# Changing an antibody against bacterial phosphoribosylpyrophosphate synthetase

The target, bacterial phosphoribosylpyrophosphate synthetase: MYKDMADAVESMKEKGFTHTYKISENAITCQELEREFDIENLSIVDSYSHDSGTDPGSESTVYSIESKDGVKGTLVLGFGMYSDPNKAKLIDRLLKKG

The starting antibody Fv: VH: QVQLQESGPGLVKPSETLSLTCTVSGFSVKHGLWHWVRQAPGKGLEWLGVIFPVPLTVYNTPFTSRLTISVDTSKNQFSLKLSSVTAADTAVYYCARQEEGSLEHWGQGTLVTVSS VL: EIVLTQSPDFQSVTPKEKVTITCRASQSVEKYLHWYQQKPDQSPKLLIKHASTLHSGIPSRFSGSGSGTDFTLTINSLEAEDAATYYCQQTMDKHLTFGQGTKLEIK

This is the structural model for those sequences.
Amino acid sequence: MYKDMADAVESMKEKGFTHTYKISENAITCQELEREFDIENLSIVDSYSHDSGTDPGSESTVYSIESKDGVKGTLVLGFGMYSDPNKAKLIDRLLKKG
Amino acid sequence: QVQLQESGPGLVKPSETLSLTCTVSGFSVKHGLWHWVRQAPGKGLEWLGVIFPVPLTVYNTPFTSRLTISVDTSKNQFSLKLSSVTAADTAVYYCARQEEGSLEHWGQGTLVTVSS
Amino acid sequence: EIVLTQSPDFQSVTPKEKVTITCRASQSVEKYLHWYQQKPDQSPKLLIKHASTLHSGIPSRFSGSGSGTDFTLTINSLEAEDAATYYCQQTMDKHLTFGQGTKLEIK
């Protein structure tokens, strides 16, 4: 188990999850590759959550994610992303994959 | 589709712990955002809290010291425990699932009365 | 805490007429404002999400508008079955809040 968000992110990077996944309104993209990914081709490997409690914009969850073609990276979600109608839809689909 | 059903004792004594379970069918509890909402007789809706996947909980401020929301993936359930109850906690309790940013799925609700 | 204040608290309405309910937020909630209908002894039901998006299966006589702090739910040509209590609810903040409710009764 991770101690905090920073430990989680660093530990995931040490395990090879070094790419940066981002959620836009219509897609999950890898920042370094400038490439969009179909949700069906992404899998969650590990996760860590923390409620900072003091700032509504605080980061709350990090996932380690691997694509079918081997792109390993992290996805960091702020609390508000779950409320956004487009991003929430993508998050729901990603979570259903397991 | 997704179905939610609350269960638990309808009567709880003051100072004890109110304990409710929401049974989820048609969807895996480990993948959802699960809420508890209550409604005192003749009053409006009051949000209690939410549990996120990989569990992270957020509780409404007045309840942070008394409320626990948890998930049991083996039974596909999530639950509420509210400690140190008083008559003010008498309400219909609803479980709900957040989907696409709003509370799209609701249980039928269960009345809990706090009385001696 | 974001406080949602609905107006009116209660309205006696006539079928076929247009009904307008307002919700004012104590600070901006952008578009993250949703409307629910609750009939007596029933669970709340989602009507409108994100200020103006009609939820699947909801009759087109319902519509929503607004952004920021001022929001409106409109029932165009009221039906008898629309007698219910209506709640606005925001998801801008991690602590969700509901408005106090607006009860509509048929004359």

Every structure, gain, loss and tie described here is a computational estimate rather than a measurement.

## Round 1: H:F52H and H:L56F

H:Phe52 rests against target Phe79 and Tyr82, and H:Leu56 against His50 and Asp51. (H: and L: mark the heavy and light chains, each numbered sequentially; target residues have no prefix.) What happens with histidine and phenylalanine in their places?

The variant scores below the starting design and has no reliable pose. Histidine may be too polar for the two target rings, though either change could be responsible.

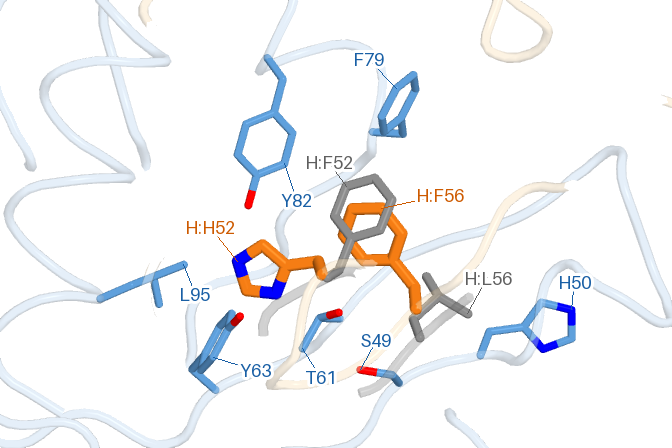
H:F52H and H:L56F near His50, Phe79 and Tyr82, with old side chains gray, new ones orange and target residues blue. Only one of the repeated predictions is pictured each time, with dashes for its possible hydrogen bonds; some don't hold up in repeat predictions, and the text doesn't count them.

## Round 2: L:K31S, L:S52T and L:K94P

L:Lys31 touches Pro85, L:Lys94 touches Phe79, and L:Ser52 has no steady partner. How does replacing all three fare?

It comes out behind in the prediction, with its placement uncertain. Lost lysine contacts or a loop constrained by proline could explain this.

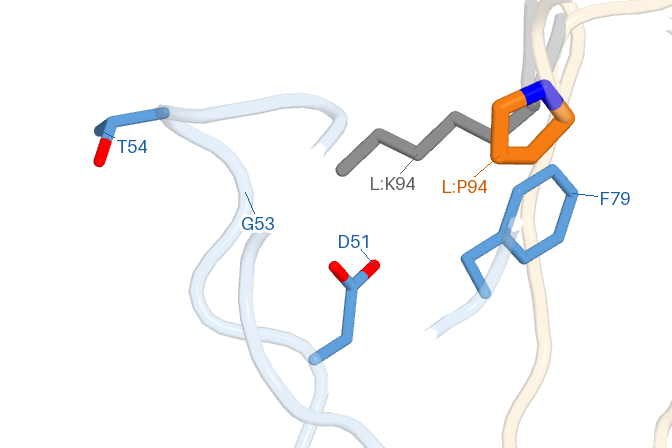
L:K94P overlaid on the earlier pose, near Asp51 and Phe79.

## Round 3: H:F27W, H:T57K and H:V58I

H:Phe27 lies against Lys96, H:Thr57 grazes Asp51, and H:Val58 makes no lasting contact. What do three larger side chains bring?

They score below the start. With no dependable pose, contacts cannot say why.

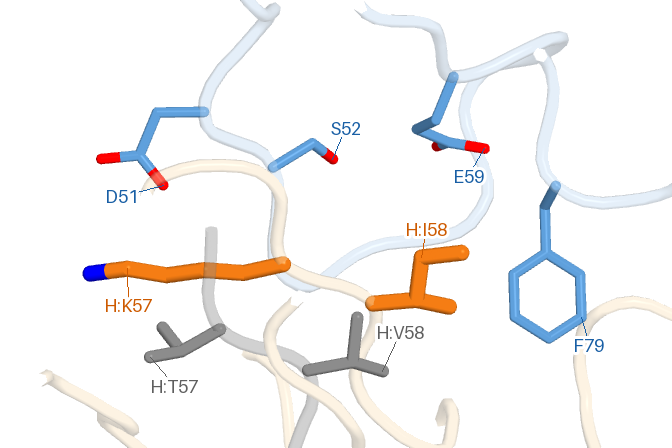
H:T57K and H:V58I near Asp51, Glu59 and Phe79.

## Round 4: H:V54L, H:V58I and L:T91A

H:Val54 meets Ser47 and Tyr48, and its backbone hydrogen-bonds to Ser49. The L:Thr91 backbone bonds to Ser83, while H:Val58 lacks a regular partner. Where does this trio land?

It lands behind in the prediction, without a clear pose. Leucine may fit poorly against the target strand, but its effect is not isolated.

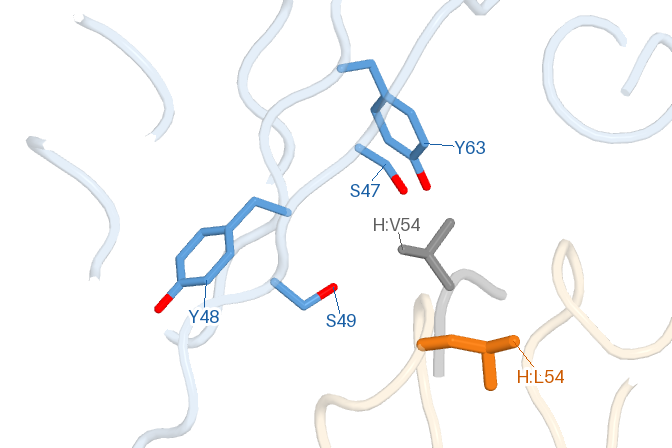
H:V54L beside Ser47, Tyr48, Ser49 and Tyr63.

## Round 5: H:L33V and H:P55S

H:Leu33 contacts Tyr82, and H:Pro55 brushes Ser49. What follows from shortening one and removing the other's ring?

The pair comes out ahead and becomes the running best. H:Val33 still meets Tyr82, while H:Ser55 has no steady contact. H:Pro53 gains Tyr82, H:Val54 gains Thr61 and H:Leu56 gains Glu59, although contacts with Asp84, Asp92 and Gly98 are lost. The changes may together let the heavy loops settle differently.

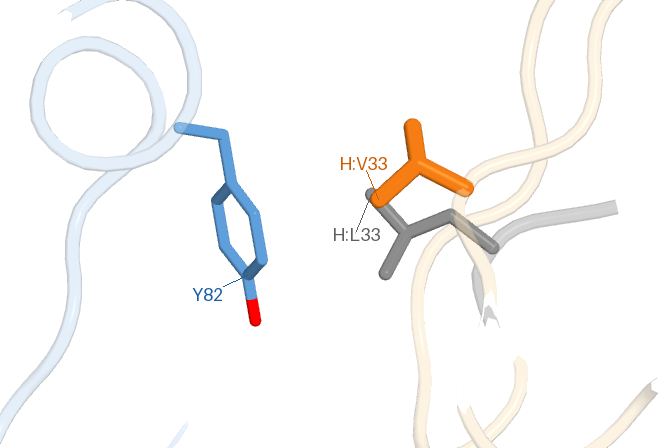
H:L33V beside Tyr82.

## Round 6: H:V54A

H:Val54 now nestles among Ser47, Tyr48, Ser49, Thr61 and Tyr63. What does removing two methyl groups do?

Alanine scores far below the running best and yields no trustworthy pose. With these neighbours, valine's packing probably helps seat the loop.

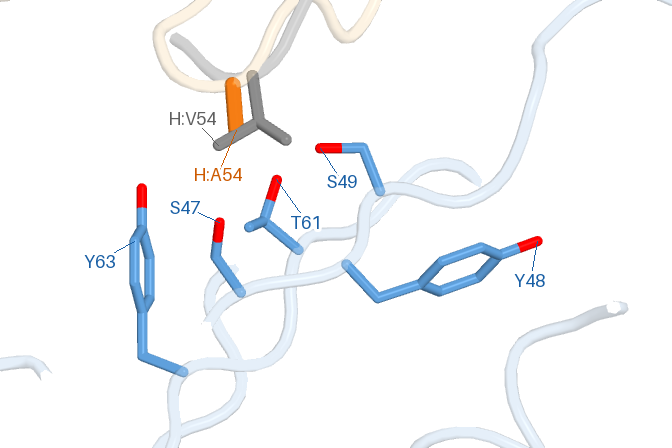
H:V54A among Ser47, Ser49, Thr61 and Tyr63.

## Round 7: H:V54N, H:E99H and H:G101V

H:Val54 has those same partners, H:Glu99 skims Asp92, and H:Gly101 skims Tyr82, Ser83 and Ala88. How do asparagine, histidine and valine compare?

They come out far behind, with no settled placement. Plausible causes include burying a polar amide and adding bulk where glycine leaves room.

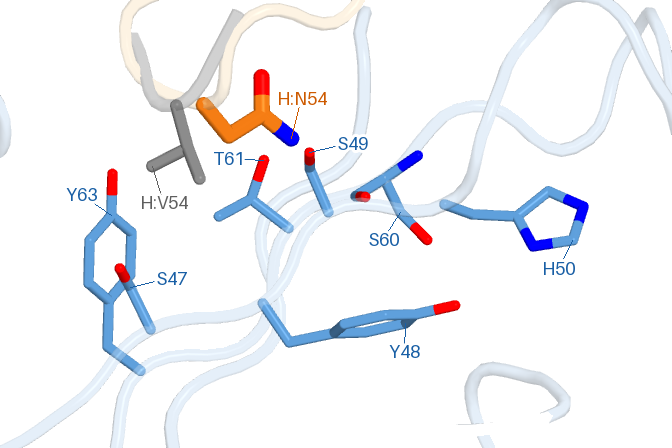
H:V54N overlaid on the earlier pose, near Ser49, Thr61 and Tyr63.

## Round 8: H:P53V, H:L56Q and H:E100W

H:Pro53 touches Tyr82 and Leu95, and H:Leu56 touches Glu59 and Ser60. H:Glu100 meets Pro85 and forms a salt bridge with Lys89. What is the effect of exchanging them?

The design scores far below the running best and cannot be placed reliably. Tryptophan cannot form that salt bridge, which may contribute alongside the loss of proline's rigidity.

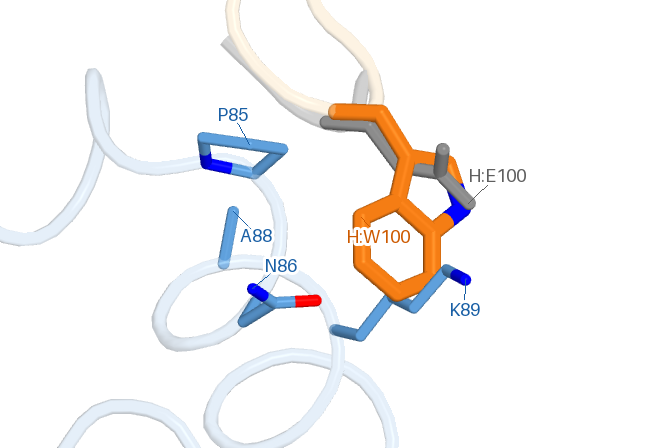
H:E100W overlaid on the earlier pose, near Pro85 and Lys89.

## Round 9: H:F52N

H:Phe52 still leans on Phe79 and Tyr82. How does a small amide serve here?

Asparagine falls far behind in the prediction, leaving the pose unresolved. This lone change suggests that the target rings need a sizeable nonpolar partner.

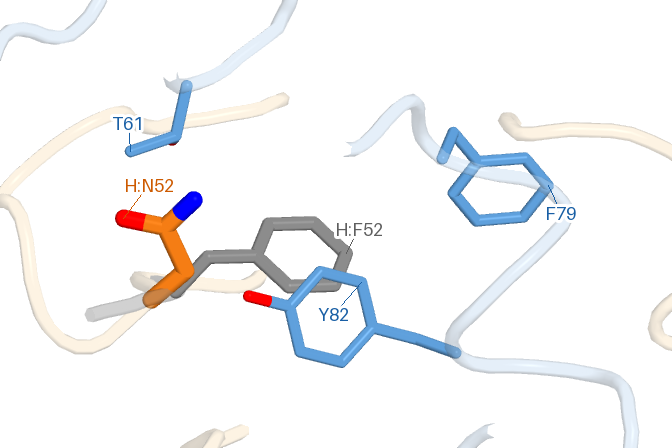
H:F52N overlaid on the earlier pose, near Phe79 and Tyr82.

## Round 10: L:Y32F

L:Tyr32 sits against Ser83. What happens without its hydroxyl?

Phenylalanine scores far below tyrosine, with no convincing pose. The hydroxyl may suit the polar Ser83 and Asp84, though the existing contact does not explain so large a drop.

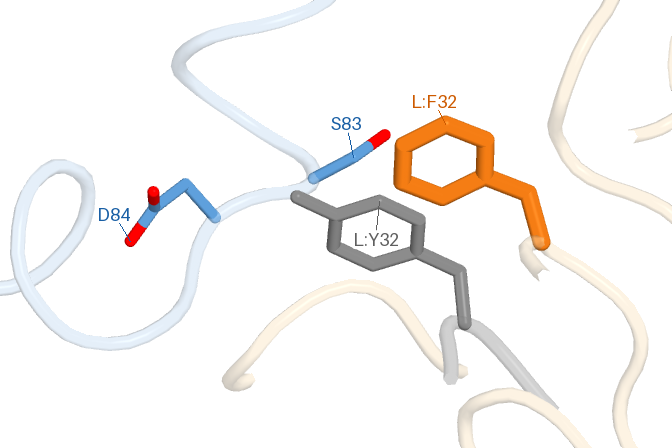
L:Y32F beside Ser83 and Asp84.

## Round 11: H:V54A, H:V58I and H:Q98M

H:Val54 covers the patch around Ser49, H:Val58 now touches Glu59, and H:Gln98 hydrogen-bonds to the Tyr82 backbone. How does this combination fare?

It scores above the running best, and all three changes carry forward. H:Ala54 keeps only the backbone bond to Ser49, H:Ile58 stays on Glu59, and H:Met98 just grazes Tyr82. Elsewhere H:His31 gains Lys96, H:Leu56 gains Ser49 and L:Lys94 gains Glu59. Since alanine alone falls far behind, its effect appears to depend on the accompanying changes.

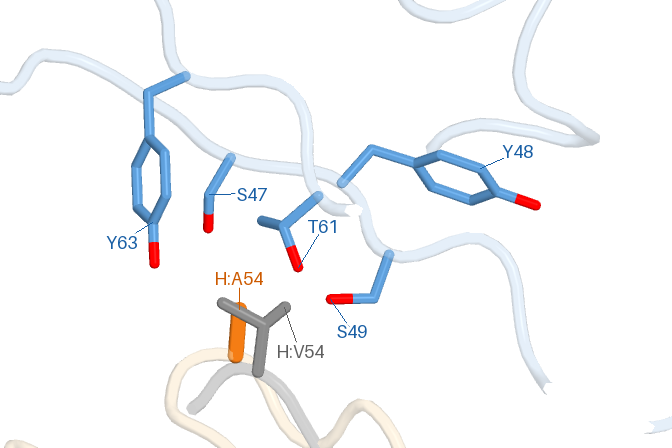
H:V54A near Ser47, Tyr48, Ser49, Thr61 and Tyr63.

## Round 12: H:L56Y and H:T57N

H:Leu56 spans Ser49, Asp51, Glu59 and Ser60, while H:Thr57 has no steady partner. What do tyrosine and asparagine offer?

They come out far behind. H:Tyr56 bonds to the Glu59 backbone but gives up Ser49 and Asp51, and H:Asn57 only brushes Asp51 and Ser52. Light-chain contacts with Ser83 also vanish, so the bulkier loop may shift the whole antibody.

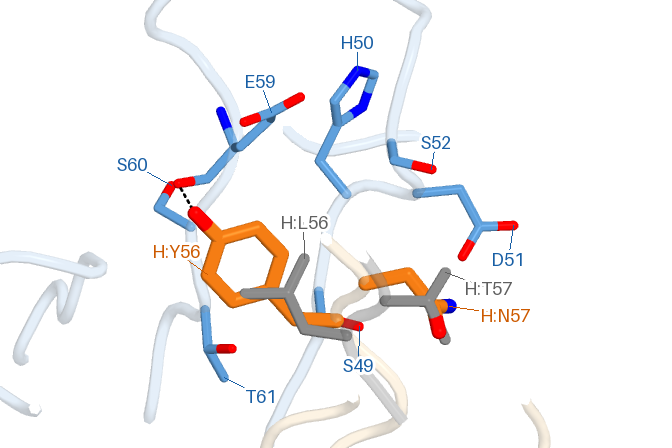
H:L56Y and H:T57N near Asp51, Ser52, Glu59 and Ser60.

## Round 13: H:F52M

What if a flexible, nonpolar chain replaces the H:Phe52 ring against Phe79 and Tyr82?

Methionine comes out ahead in the prediction and joins the running best. It retains both partners, while H:Ile58 and H:Met98 now also reach Phe79. L:Tyr32 gains a hydrogen bond to Asp84, though light-chain contacts with Ser83 and a salt bridge from H:Arg97 to Asp92 disappear. Methionine's flexibility probably lets its neighbours gather around Phe79.

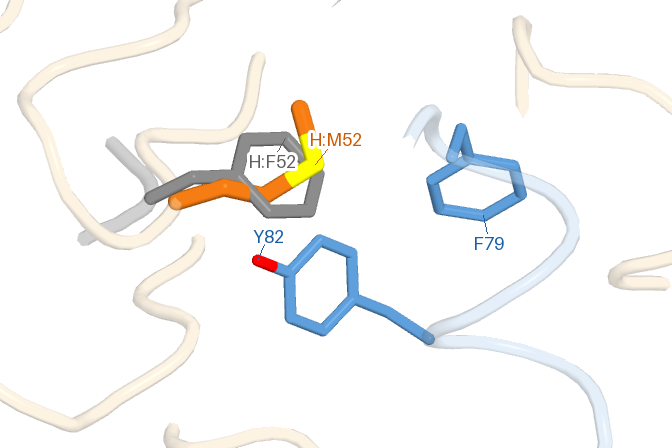
H:F52M beside Phe79 and Tyr82.

## Round 14: H:P53V and L:K94V

H:Pro53 contacts Tyr82 and Leu95, while L:Lys94 lies on Phe79 and pairs with the charge of Glu59. How do two valines compare?

They score far below the running best, with no reliable placement. The missing positive charge, an altered heavy-loop shape or both may be responsible.

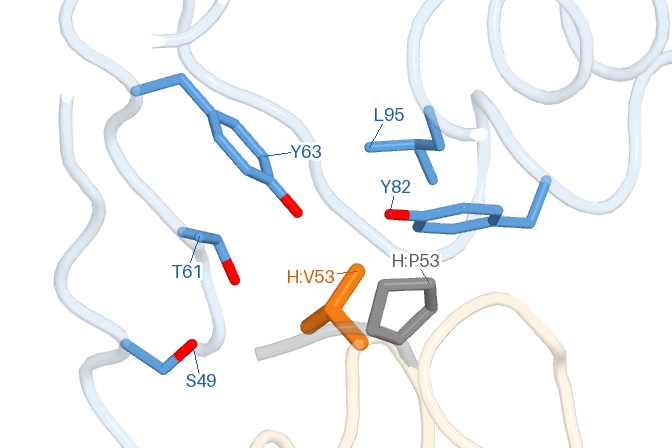
H:P53V overlaid on the earlier pose, near Tyr82 and Leu95.

## Round 15: H:P53Y, H:R97Y and H:G101Q

H:Pro53 rests on Tyr82 and Leu95, H:Arg97 sits near the likewise positive Lys96, and H:Gly101 grazes Tyr82 and Ser83. What comes of two tyrosines and a glutamine?

The variant ends far behind in the prediction, its pose uncertain. Crowding near Tyr82 may outweigh any relief from charge repulsion.

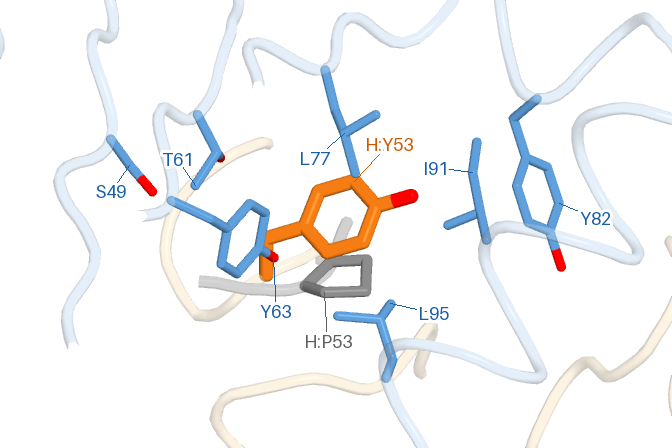
H:P53Y among Tyr63, Leu77, Tyr82, Ile91 and Leu95.

## Round 16: L:K94R

L:Lys94 touches Phe79 and forms a salt bridge with Glu59. Does the kind of positive side chain matter?

Arginine scores about level, so the running best keeps lysine. L:Arg94 preserves both interactions and adds contact with Gly57, suggesting that either long, positive side chain serves.

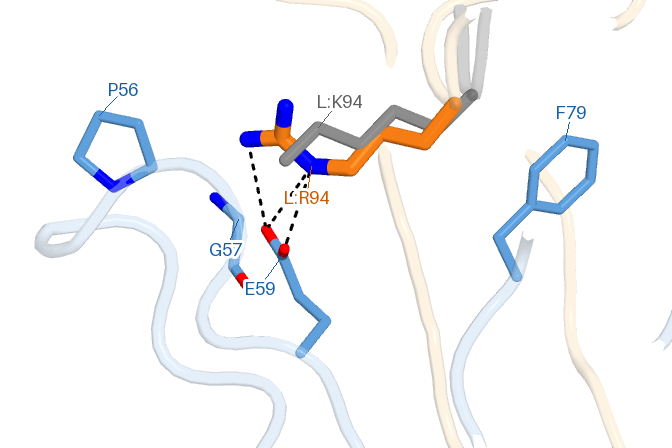
L:K94R near Gly57, Glu59 and Phe79.

## Round 17: H:A54V and H:M98Q

H:Ala54 bonds through its backbone to Ser49, and H:Met98 touches Phe79. What happens when both return to their starting residues?

The reversal comes out behind. H:Val54 regains strand packing, H:Gln98 bonds to the Tyr82 backbone again, and salt bridges to Asp92 and Lys89 return. However, methionine's contact with Phe79 and the bond from L:Tyr32 to Asp84 are lost. These may matter more, though the comparison supports alanine and methionine only as a pair.

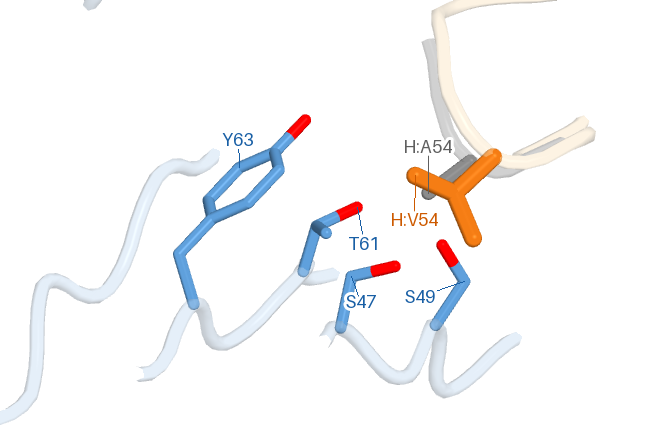
H:A54V beside Ser47, Ser49, Thr61 and Tyr63.

## What the predictions favor

The overall best is the round 13 design, carrying H:L33V, H:F52M, H:V54A, H:P55S, H:V58I and H:Q98M. It scores far above the start, and its predicted interface is moderately confident.

Its sequence: VH: QVQLQESGPGLVKPSETLSLTCTVSGFSVKHGVWHWVRQAPGKGLEWLGVIMPASLTIYNTPFTSRLTISVDTSKNQFSLKLSSVTAADTAVYYCARMEEGSLEHWGQGTLVTVSS VL: EIVLTQSPDFQSVTPKEKVTITCRASQSVEKYLHWYQQKPDQSPKLLIKHASTLHSGIPSRFSGSGSGTDFTLTINSLEAEDAATYYCQQTMDKHLTFGQGTKLEIK

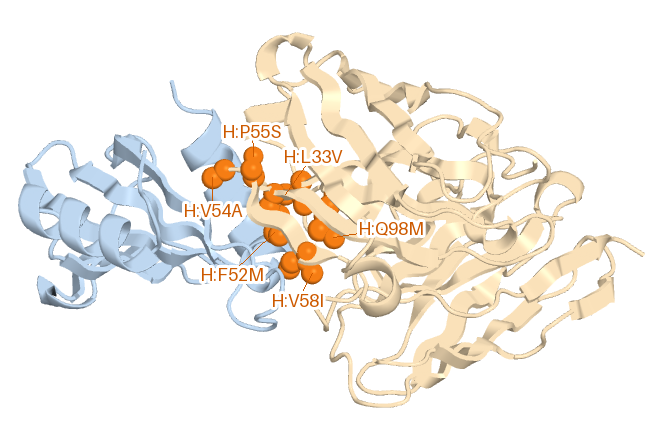
The final complex, with the target pale blue, the binder pale orange and changed side chains as orange spheres.

The predictions favor nonpolar side chains around target Phe79 and Tyr82. H:Met52 touches both, H:Ile58, H:Met98 and L:Leu96 meet Phe79, and H:Val33 and H:Pro53 meet Tyr82. The clearest evidence is at heavy position 52, where methionine scores above phenylalanine and asparagine far below it.

Around this core, they favor a backbone bond from H:Ala54 to Ser49, leucine at heavy position 56, the hydroxyl of L:Tyr32 near Asp84, and lysine or arginine at light position 94 beside Glu59.

They argue against a small polar residue at heavy position 52, removing the L:Tyr32 hydroxyl, and introducing H:Ala54 without its companion changes. Replacing H:Pro53, H:Leu56 or H:Gly101 also looks risky, although those positions are only ever changed together with others.